The target was a DUF2190 family protein from Alphaproteobacteria.

Target sequence: MKNFIQEGRYLTVPAPYNVEAGDGLQVGQIFGVAAEAALSGDDVDIDTNGAYELDKAPSQAWGLGALVYWDDTNKYCTTTASGNLLIGAATAVVAGGAGDTLGSVRLNGSARANEAV

Starting minibinder sequence: SIERFERIVEFLREITRRHQGRRREIRQMDPGSPQTRRERRRLRRKVRRTRRFIRKQIRKLQFFTEDPELARRLIRELRRLDRELERIF

Co-folded model of the target and the binder:
Amino acid sequence: MKNFIQEGRYLTVPAPYNVEAGDGLQVGQIFGVAAEAALSGDDVDIDTNGAYELDKAPSQAWGLGALVYWDDTNKYCTTTASGNLLIGAATAVVAGGAGDTLGSVRLNGSARANEAV
Amino acid sequence: SIERFERIVEFLREITRRHQGRRREIRQMDPGSPQTRRERRRLRRKVRRTRRFIRKQIRKLQFFTEDPELARRLIRELRRLDRELERIF
């Protein structure tokens, strides 16, 4: 195939800020998890698919299979759709305590605008 | 360029300080709680990934020929950071 560039799961994007490996990041309507550390403006490979443990909005319980969005202002995952990019679904139940700040997400690999449900 | 490596080393200093600070915070949490165990496990993963990235930069700098003396200084600093990260746990 003459126009194949790479598998669509992994992309190279300019880092929008300094990132560590495993950080979620959004560029436009693309979301992924950084494969390694990168300085702002440097190219970084991101995984747009797969299951990851990511920062989660505190005080928000997640059910298995709940739709998960990226809050690019607070830099965490949330089940609140408004203003946030849909990135996938929860792969485990998470309690809604103030200290429950990690969640497991299967990334959908989609470059779609968010949609309120 | 060597300036890019200098910025990467400075970022790694910041990351190392963050991991050390987070370790101190976790020590103040209830050691028996599931939350504390999850946070400790997460930090251990982050530290491991930071150390891997440090070693990658050391390898790149070993082949850097433009300023060998500065490259050697940056490698020494990166090795120091790697040792500090090893001691976190």
């Amino acid at each position: 195939m003459k126009n194949f560039i790479q598998e669509g799961r992994y992309l190279t994007v300019p880092a929008p800020y300094n990132v560590e490996a495993g950080d979620g990041l959004q560029v436009g309507q693309i979301f992924g998890v950084a494969a390694e550390a990168a300085l702002s403006g440097d190219d970084v490979d991101i995984d747009t698919n797969g299951a990851y443990e990511l920062d989660k909005a505190p005080s928000q319980a997640w059910g298995l299979g709940a739709l998960v969005y990226w809050d690019d202002t607070n830099k965490y995952c949330t089940t609140t759709a408004s203003g946030n990019l849909l990135i996938g679904a929860a792969t485990a139940v998470v309690a809604g305590g103030a200290g429950d700040t990690l969640g497991s997400v299967r990334l959908n690999g989609s470059a779609r605008a968010n949609e309120a449900v | 360029s060597i300036e890019r490596f200098e910025r990467i080393v400075e970022f790694l200093r910041e990351i190392t300080r963050r991991h050390q600070g987070r370790r101190r915070e976790i020590r103040q949490m209830d050691p028996g709680s599931p939350q504390t165990r999850r946070e400790r496990r997460r930090l251990r993963r982050k530290v491991r990934r930071t150390r891997r990235f440090i070693r990658k930069q050391i390898r790149k700098l070993q082949f850097f020929t433009e300023d060998p003396e500065l490259a050697r200084r940056l490698i020494r600093e990166l090795r120091r950071l790697d040792r500090e990260l090893e001691r976190i746990f």

All structures and outcomes described here were computed, and none was measured experimentally.

The first candidate carried tyrosine in place of Arg18, in helix 1 of the binder. It was expected to be a much weaker binder than the template (the best design so far, here the starting sequence). Arg18 had formed a salt bridge with Glu20 in a target loop, whereas the candidate could not be placed reliably on the target. Loss of the charge pair was a plausible cause, as tyrosine is neutral.

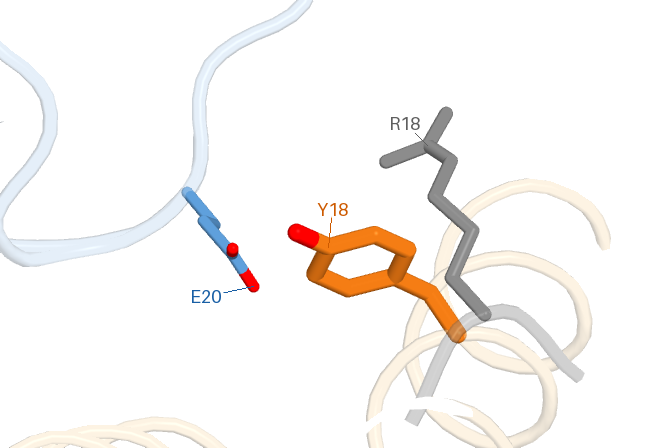
Tyrosine in place of binder Arg18 near target Glu20, with the old side chain gray, the new one orange and target residues blue. Only one of the repeated predictions is pictured each time, with dashes for its possible hydrogen bonds; the text goes by what most predictions agree on, which may be fewer bonds.

Leucine in place of Ile26, also in helix 1, left the modelled interface essentially unchanged. Neither side chain made lasting contact with the target, so this exchange of hydrophobic isomers had little to act on. The template kept its isoleucine.

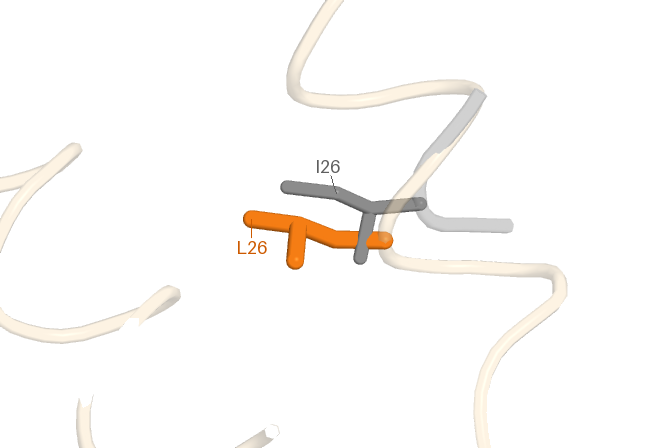
Leucine in place of binder Ile26, with no target residue near enough to be drawn.

In helix 2, leucine in place of Phe53 was predicted to destabilize the complex severely. The phenyl ring had rested against Glu36 and Ala37 in a target loop, and with leucine no dependable binding arrangement emerged. A smaller, branched side chain may have been unable to cover the same surface as the flat ring.

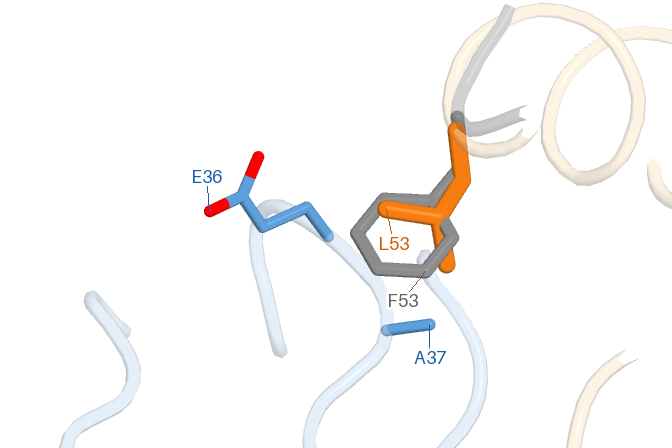
Leucine in place of binder Phe53 near target Glu36 and Ala37, with the candidate laid onto the template's pose.

Serine in place of Gln35, in helix 2, was computed to be neutral and was not adopted. The glutamine had lain against Gly99 in a target loop and hydrogen-bonded to its backbone. The shorter serine had no persistent partner on the target, which suggested that those contacts contributed little.

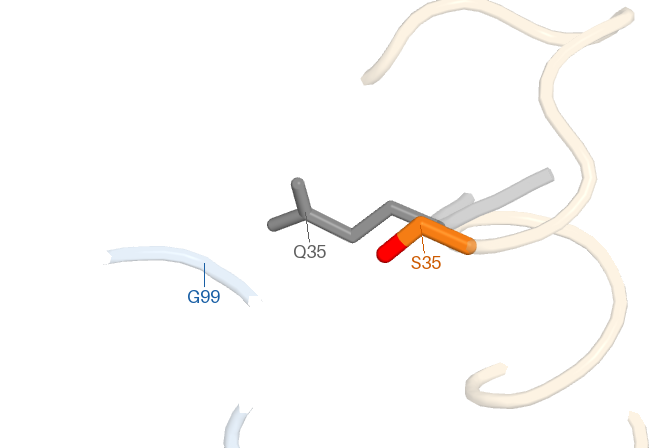
Serine in place of binder Gln35, shown with target Gly99.

With methionine in place of Phe53, the modelled interface deteriorated sharply. The ring's contact with target Glu36 and Ala37 gave way to an uncertain placement of the binder. Methionine is hydrophobic and flexible enough to adapt to many surfaces, so the result suggested that hydrophobicity alone was insufficient here.

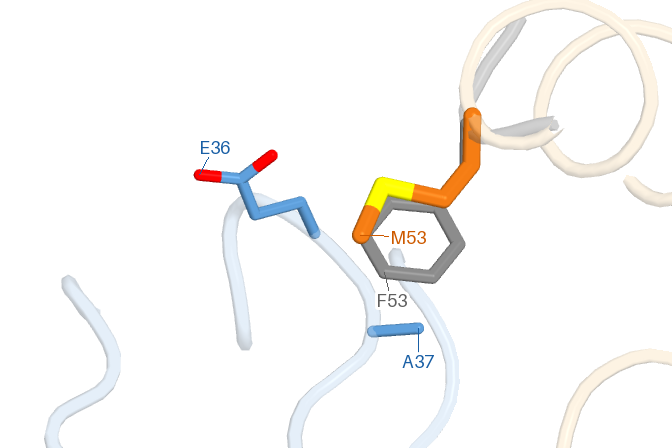
Methionine in place of binder Phe53, shown with target Glu36 and Ala37.

A candidate with leucine in place of Arg42, in helix 2, was inferior by the score. The arginine had paired with Asp55 and leaned on Leu102, both in target strands. Leucine preserved the Leu102 contact but not the salt bridge, and binder Gln35 also lost its hydrogen bond to the Gly99 backbone. Since that bond had seemed dispensable with serine at position 35, the likelier cost was a purely nonpolar group beside acidic target residues.

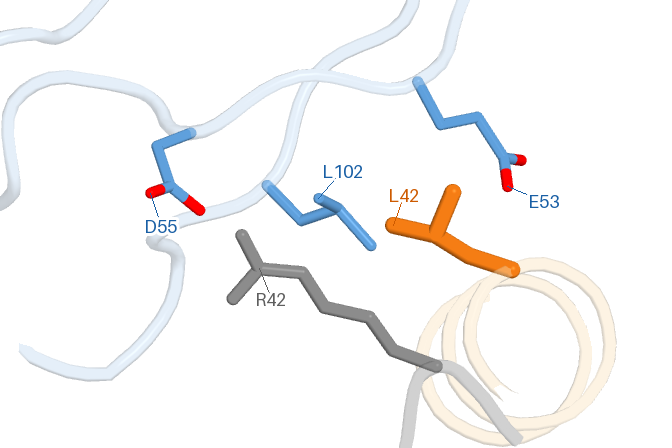
Leucine in place of binder Arg42, shown with target Glu53, Asp55 and Leu102.

Isoleucine in place of Arg4, near the start of helix 1, was computed to be unfavorable. Arg4 had made a salt bridge to Asp42 in a target strand, while isoleucine maintained no contact with the target. The edit appeared to remove a polar anchor and supply no packing in return.

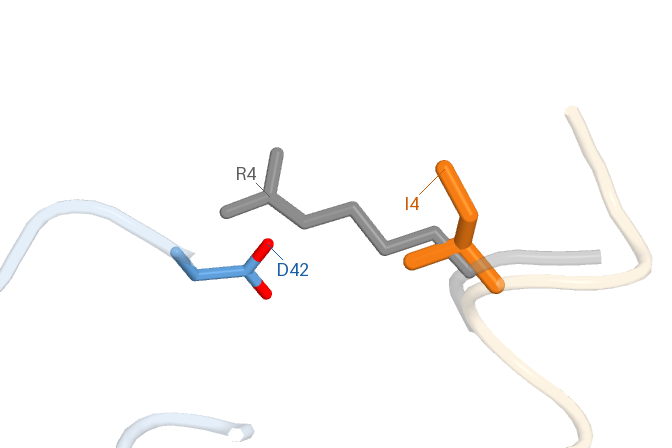
Isoleucine in place of binder Arg4, shown with target Asp42.

The candidate bearing isoleucine in place of Phe53 was expected to be a far weaker binder. Where the ring had met target Glu36 and Ala37, the model no longer defined a trustworthy interface. Together with the leucine and methionine results, this pointed to a need for the size or flatness of an aromatic side chain.

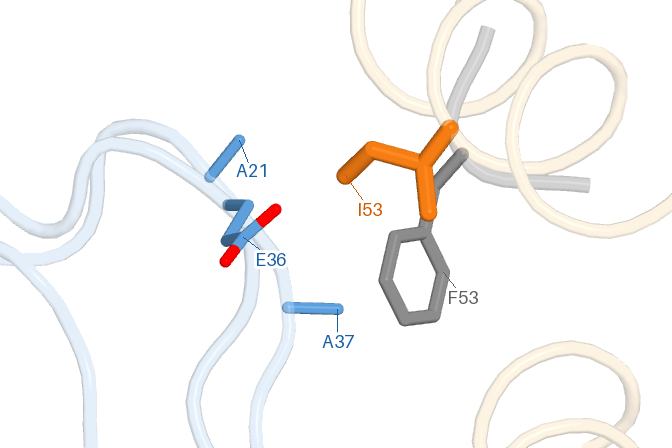
Isoleucine in place of binder Phe53, shown with target Ala21, Glu36 and Ala37.

Arginine in place of Phe11, in helix 1, was predicted to destabilize the complex greatly. Phe11 had nestled against the target loop residues Asn18, Val19 and Leu39, and without it the binder found no well-defined position. Although the target had many acidic residues nearby, this patch was largely nonpolar and probably ill suited to a charged group that favors water.

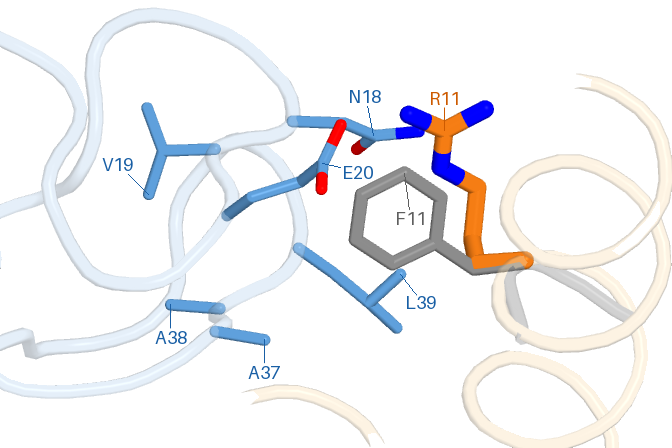
Arginine in place of binder Phe11 near target Asn18, Val19 and Leu39, with the candidate laid onto the template's pose.

The next candidate combined tyrosine in place of Arg18 with tyrosine in place of Phe53, and it was markedly inferior by the score. The template's salt bridge to target Glu20 and its packing against Glu36 and Ala37 could not be traced, because the modelled arrangement was unreliable. The edit at position 18 had been similarly damaging alone, so the pair revealed little about tyrosine at position 53.

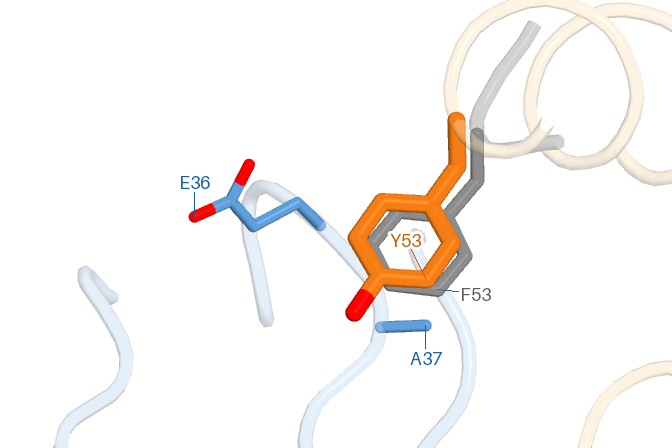
Tyrosine in place of binder Phe53, shown with target Glu36 and Ala37.

Phenylalanine in place of Arg49, in helix 2, neither strengthened nor weakened predicted binding appreciably. Both side chains lay against Ala21 in a target loop. The arginine had apparently served as a packing surface more than as a charge, a role that a ring could also fill. Arg49 stayed in the template.

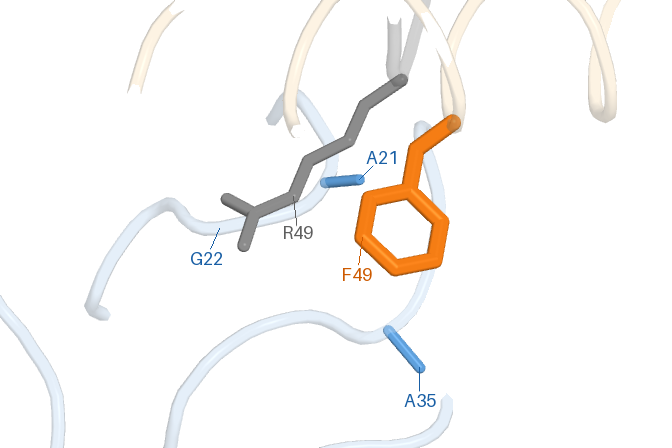
Phenylalanine in place of binder Arg49, shown with target Ala21, Gly22 and Ala35.

The modelled interface deteriorated greatly with tyrosine in place of Arg38, in helix 2. The arginine had only grazed target Asp100 and Leu102. Tyrosine settled against target Glu53, while binder Arg7 lost its contact with target Leu39. These changes did not readily explain so large a penalty, although removing a positive charge near acidic residues may have contributed.

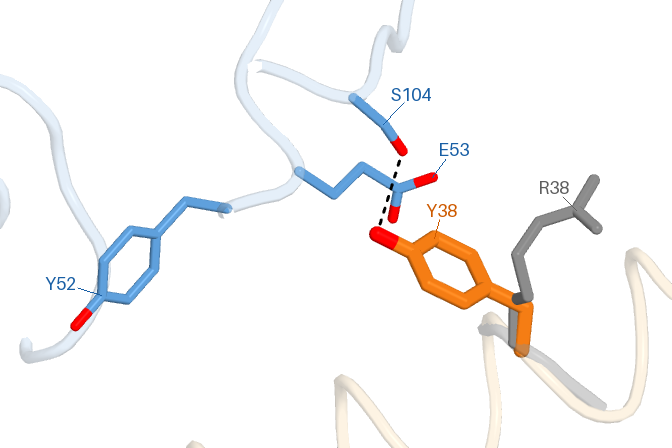
Tyrosine in place of binder Arg38 near target Tyr52, Glu53 and Ser104, with the template laid onto the candidate's pose.

Glutamine in place of Glu39, in helix 2, was computed to be favorable, and this candidate became the template. The glutamate had scarcely reached target Thr101 and Leu102, whereas glutamine hydrogen-bonded to the former and packed against the latter. Binder Gln35 shifted as well, gaining contact with Asp100 and exchanging its backbone hydrogen bond to Gly99 for one to Leu102. A neutral amide probably approached this acidic part of the target more easily than a carboxylate.

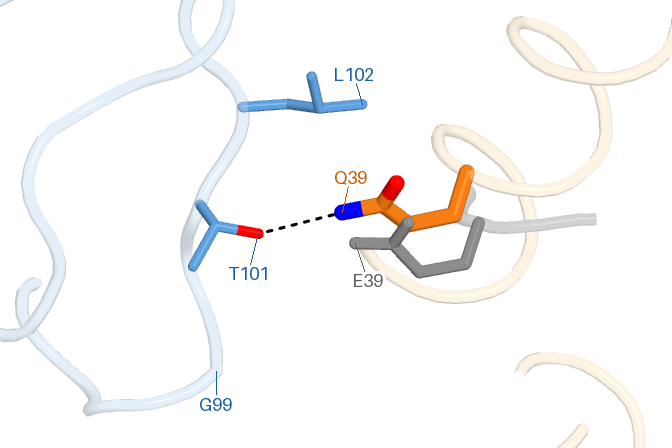
Glutamine in place of binder Glu39, shown with target Gly99, Thr101 and Leu102.

On the new template, glutamate in place of Gln35 made no clear difference to the score and was not retained. Glutamine had touched target Asp100 and hydrogen-bonded to the Leu102 backbone. Glutamate instead lay against Gly99, with its charge close to that of Asp100. The expected repulsion carried no evident cost, perhaps because water could screen it at this loop.

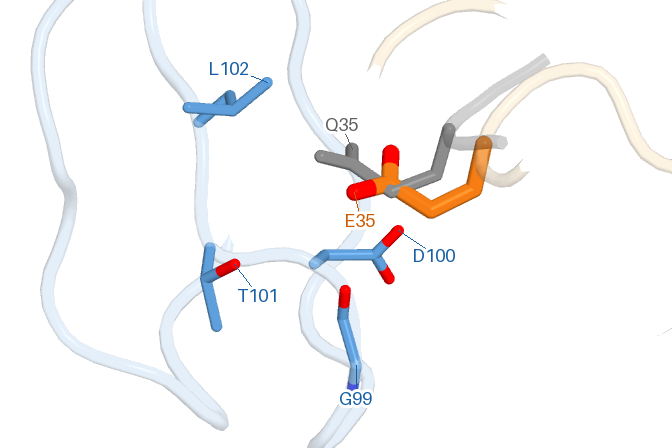
Glutamate in place of binder Gln35, shown with target Gly99, Asp100, Thr101 and Leu102.

A candidate with valine in place of Gln39 was expected to bind about as well as the template, which kept its glutamine. Valine still packed against target Leu102 but could not hydrogen-bond to Thr101. Binder Gln35 gained contact with Gly99 and released the Leu102 backbone. This suggested that the earlier gain at position 39 owed more to losing the negative charge, or to packing against Leu102, than to hydrogen bonding.

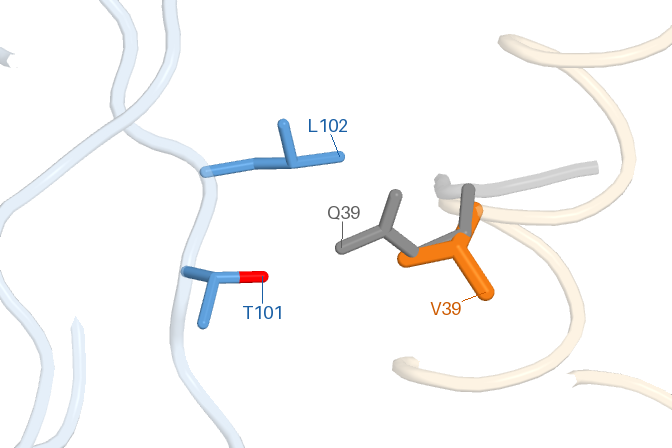
Valine in place of binder Gln39, shown with target Thr101 and Leu102.

Tyrosine in place of Phe53, now as a single edit, left the predicted stability of the complex about the same and was not carried forward. Either ring rested on target Ala37, and the loss of the hydrogen bond from binder Gln35 to the Leu102 backbone had no apparent effect. The result supported a preference for an aromatic ring, although the nonaromatic replacements had been tested on the earlier template.

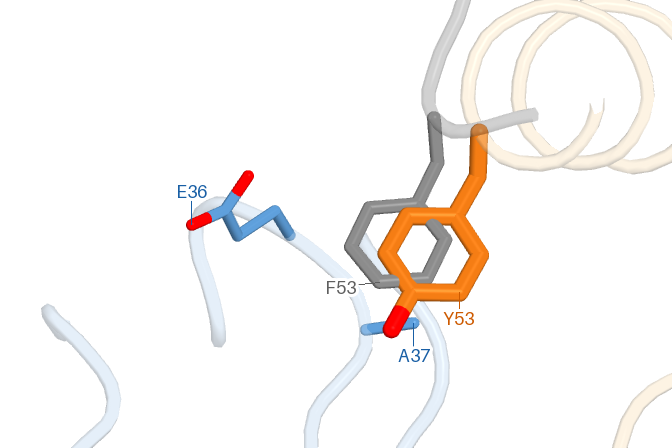
Tyrosine in place of binder Phe53, shown with target Glu36 and Ala37.

With histidine in place of Arg42, the modelled interface improved, and the edit entered the template. The salt bridge to target Asp55 disappeared, but histidine kept the Leu102 contact and both packed against and hydrogen-bonded to Glu53 in a target strand. Binder Gln35 moved against Gly99 and lost its bond to the Leu102 backbone. The Asp55 bridge was therefore replaceable. Considered alongside leucine, histidine suggested that this position needed a polar partner for an acidic residue in addition to packing.

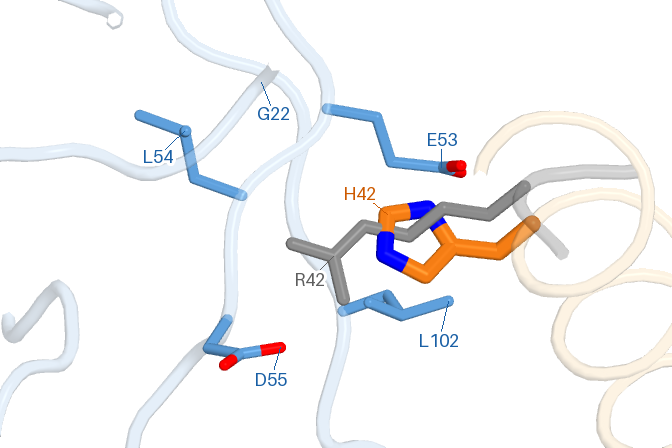
Histidine in place of binder Arg42, shown with target Glu53, Asp55 and Leu102.

Histidine in place of Arg4 and threonine in place of Gln35 were introduced together. The pair was predicted to stabilize the complex, and both edits passed into the template. His4 replaced the salt bridge to target Asp42 with a hydrogen bond and added packing against Leu39, neither of which isoleucine had provided. Thr35 kept the Gly99 contact and the hydrogen bond to Asp100 that glutamine made in this template, and also packed against Asp100. Neither edit was tested alone, so the gain could not be apportioned.

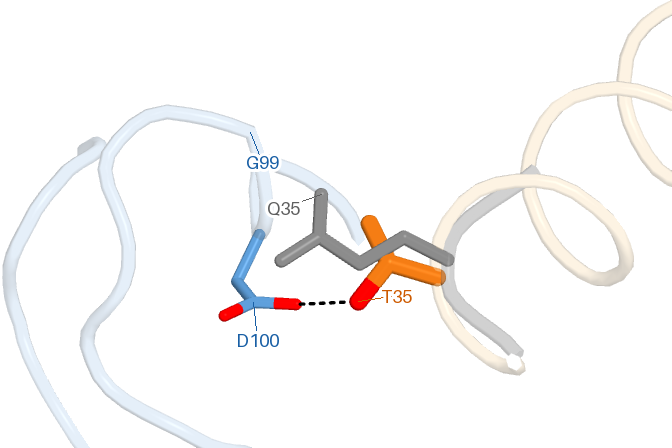
Threonine in place of binder Gln35, shown with target Gly99 and Asp100.

Glutamine in place of Arg41, in helix 2, was computed to be neither favorable nor unfavorable, and the template stood. Arg41 had merely brushed target Glu53, and glutamine made no consistent contact, as befitted a peripheral position. Binder Arg49 gained a hydrogen bond to the backbone of target Ala21 without evident benefit.

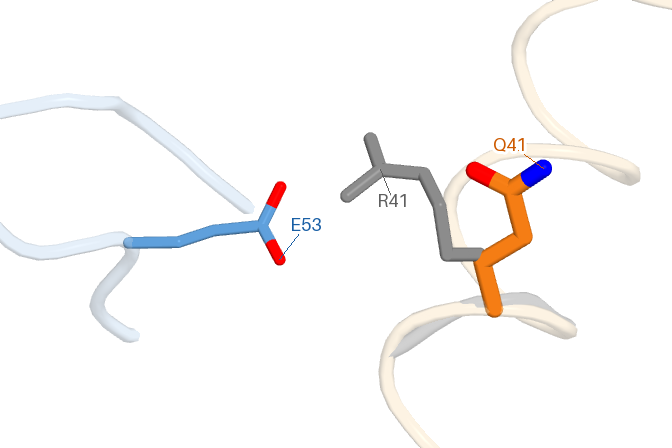
Glutamine in place of binder Arg41, shown with target Glu53.

The best design overall thus carried His4, Thr35, Gln39 and His42. It was expected to be a much stronger binder than the starting design, and its interface was modelled with confidence.

Final sequence: SIEHFERIVEFLREITRRHQGRRREIRQMDPGSPTTRRQRRHLRRKVRRTRRFIRKQIRKLQFFTEDPELARRLIRELRRLDRELERIF

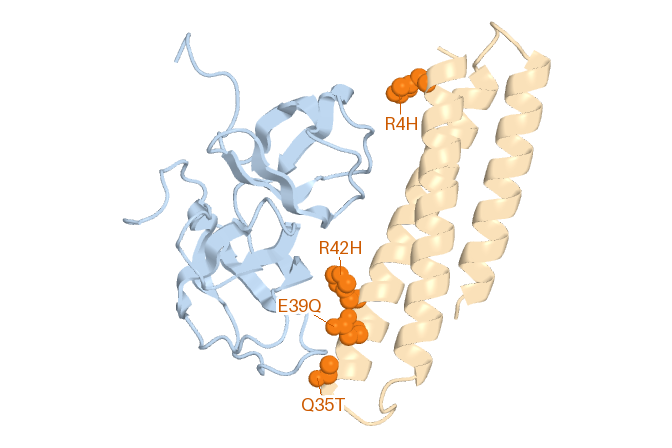
The whole final complex, with the target pale blue, the binder pale orange and the side chains that differ from the start as orange spheres.

Overall, the predictions favored two aromatic anchors accompanied by basic or neutral polar groups facing the target's acidic residues. In helix 1, these were Phe11 against target Asn18, Val19 and Leu39, Arg18 paired with Glu20, and a polar residue at position 4 able to reach Asp42. Binder His4, Arg7 and Ile8 also covered target Leu39, and Ile15 lay against Glu20.

In helix 2, the predictions favored phenylalanine or tyrosine at position 53 over target Ala37, an uncharged residue at 39 against Leu102, and histidine at 42 against Glu53 and Leu102. They also favored keeping Arg38, which in the final model paired with target Glu53, packed against Glu53 and Leu102, and hydrogen-bonded to Ser104 and the Leu102 backbone. Binder Arg45 and Lys56 formed salt bridges with target Glu53 and Glu36, respectively, but were never varied. Binder positions 26, 35, 41 and 49 tolerated the replacements tried.

The binder choices that the predictions disfavored were arginine at position 11, nonaromatic hydrophobic residues at 53, tyrosine at 18 or 38, glutamate at 39, and purely aliphatic side chains at 4 or 42, where the target offered a carboxylate as a partner.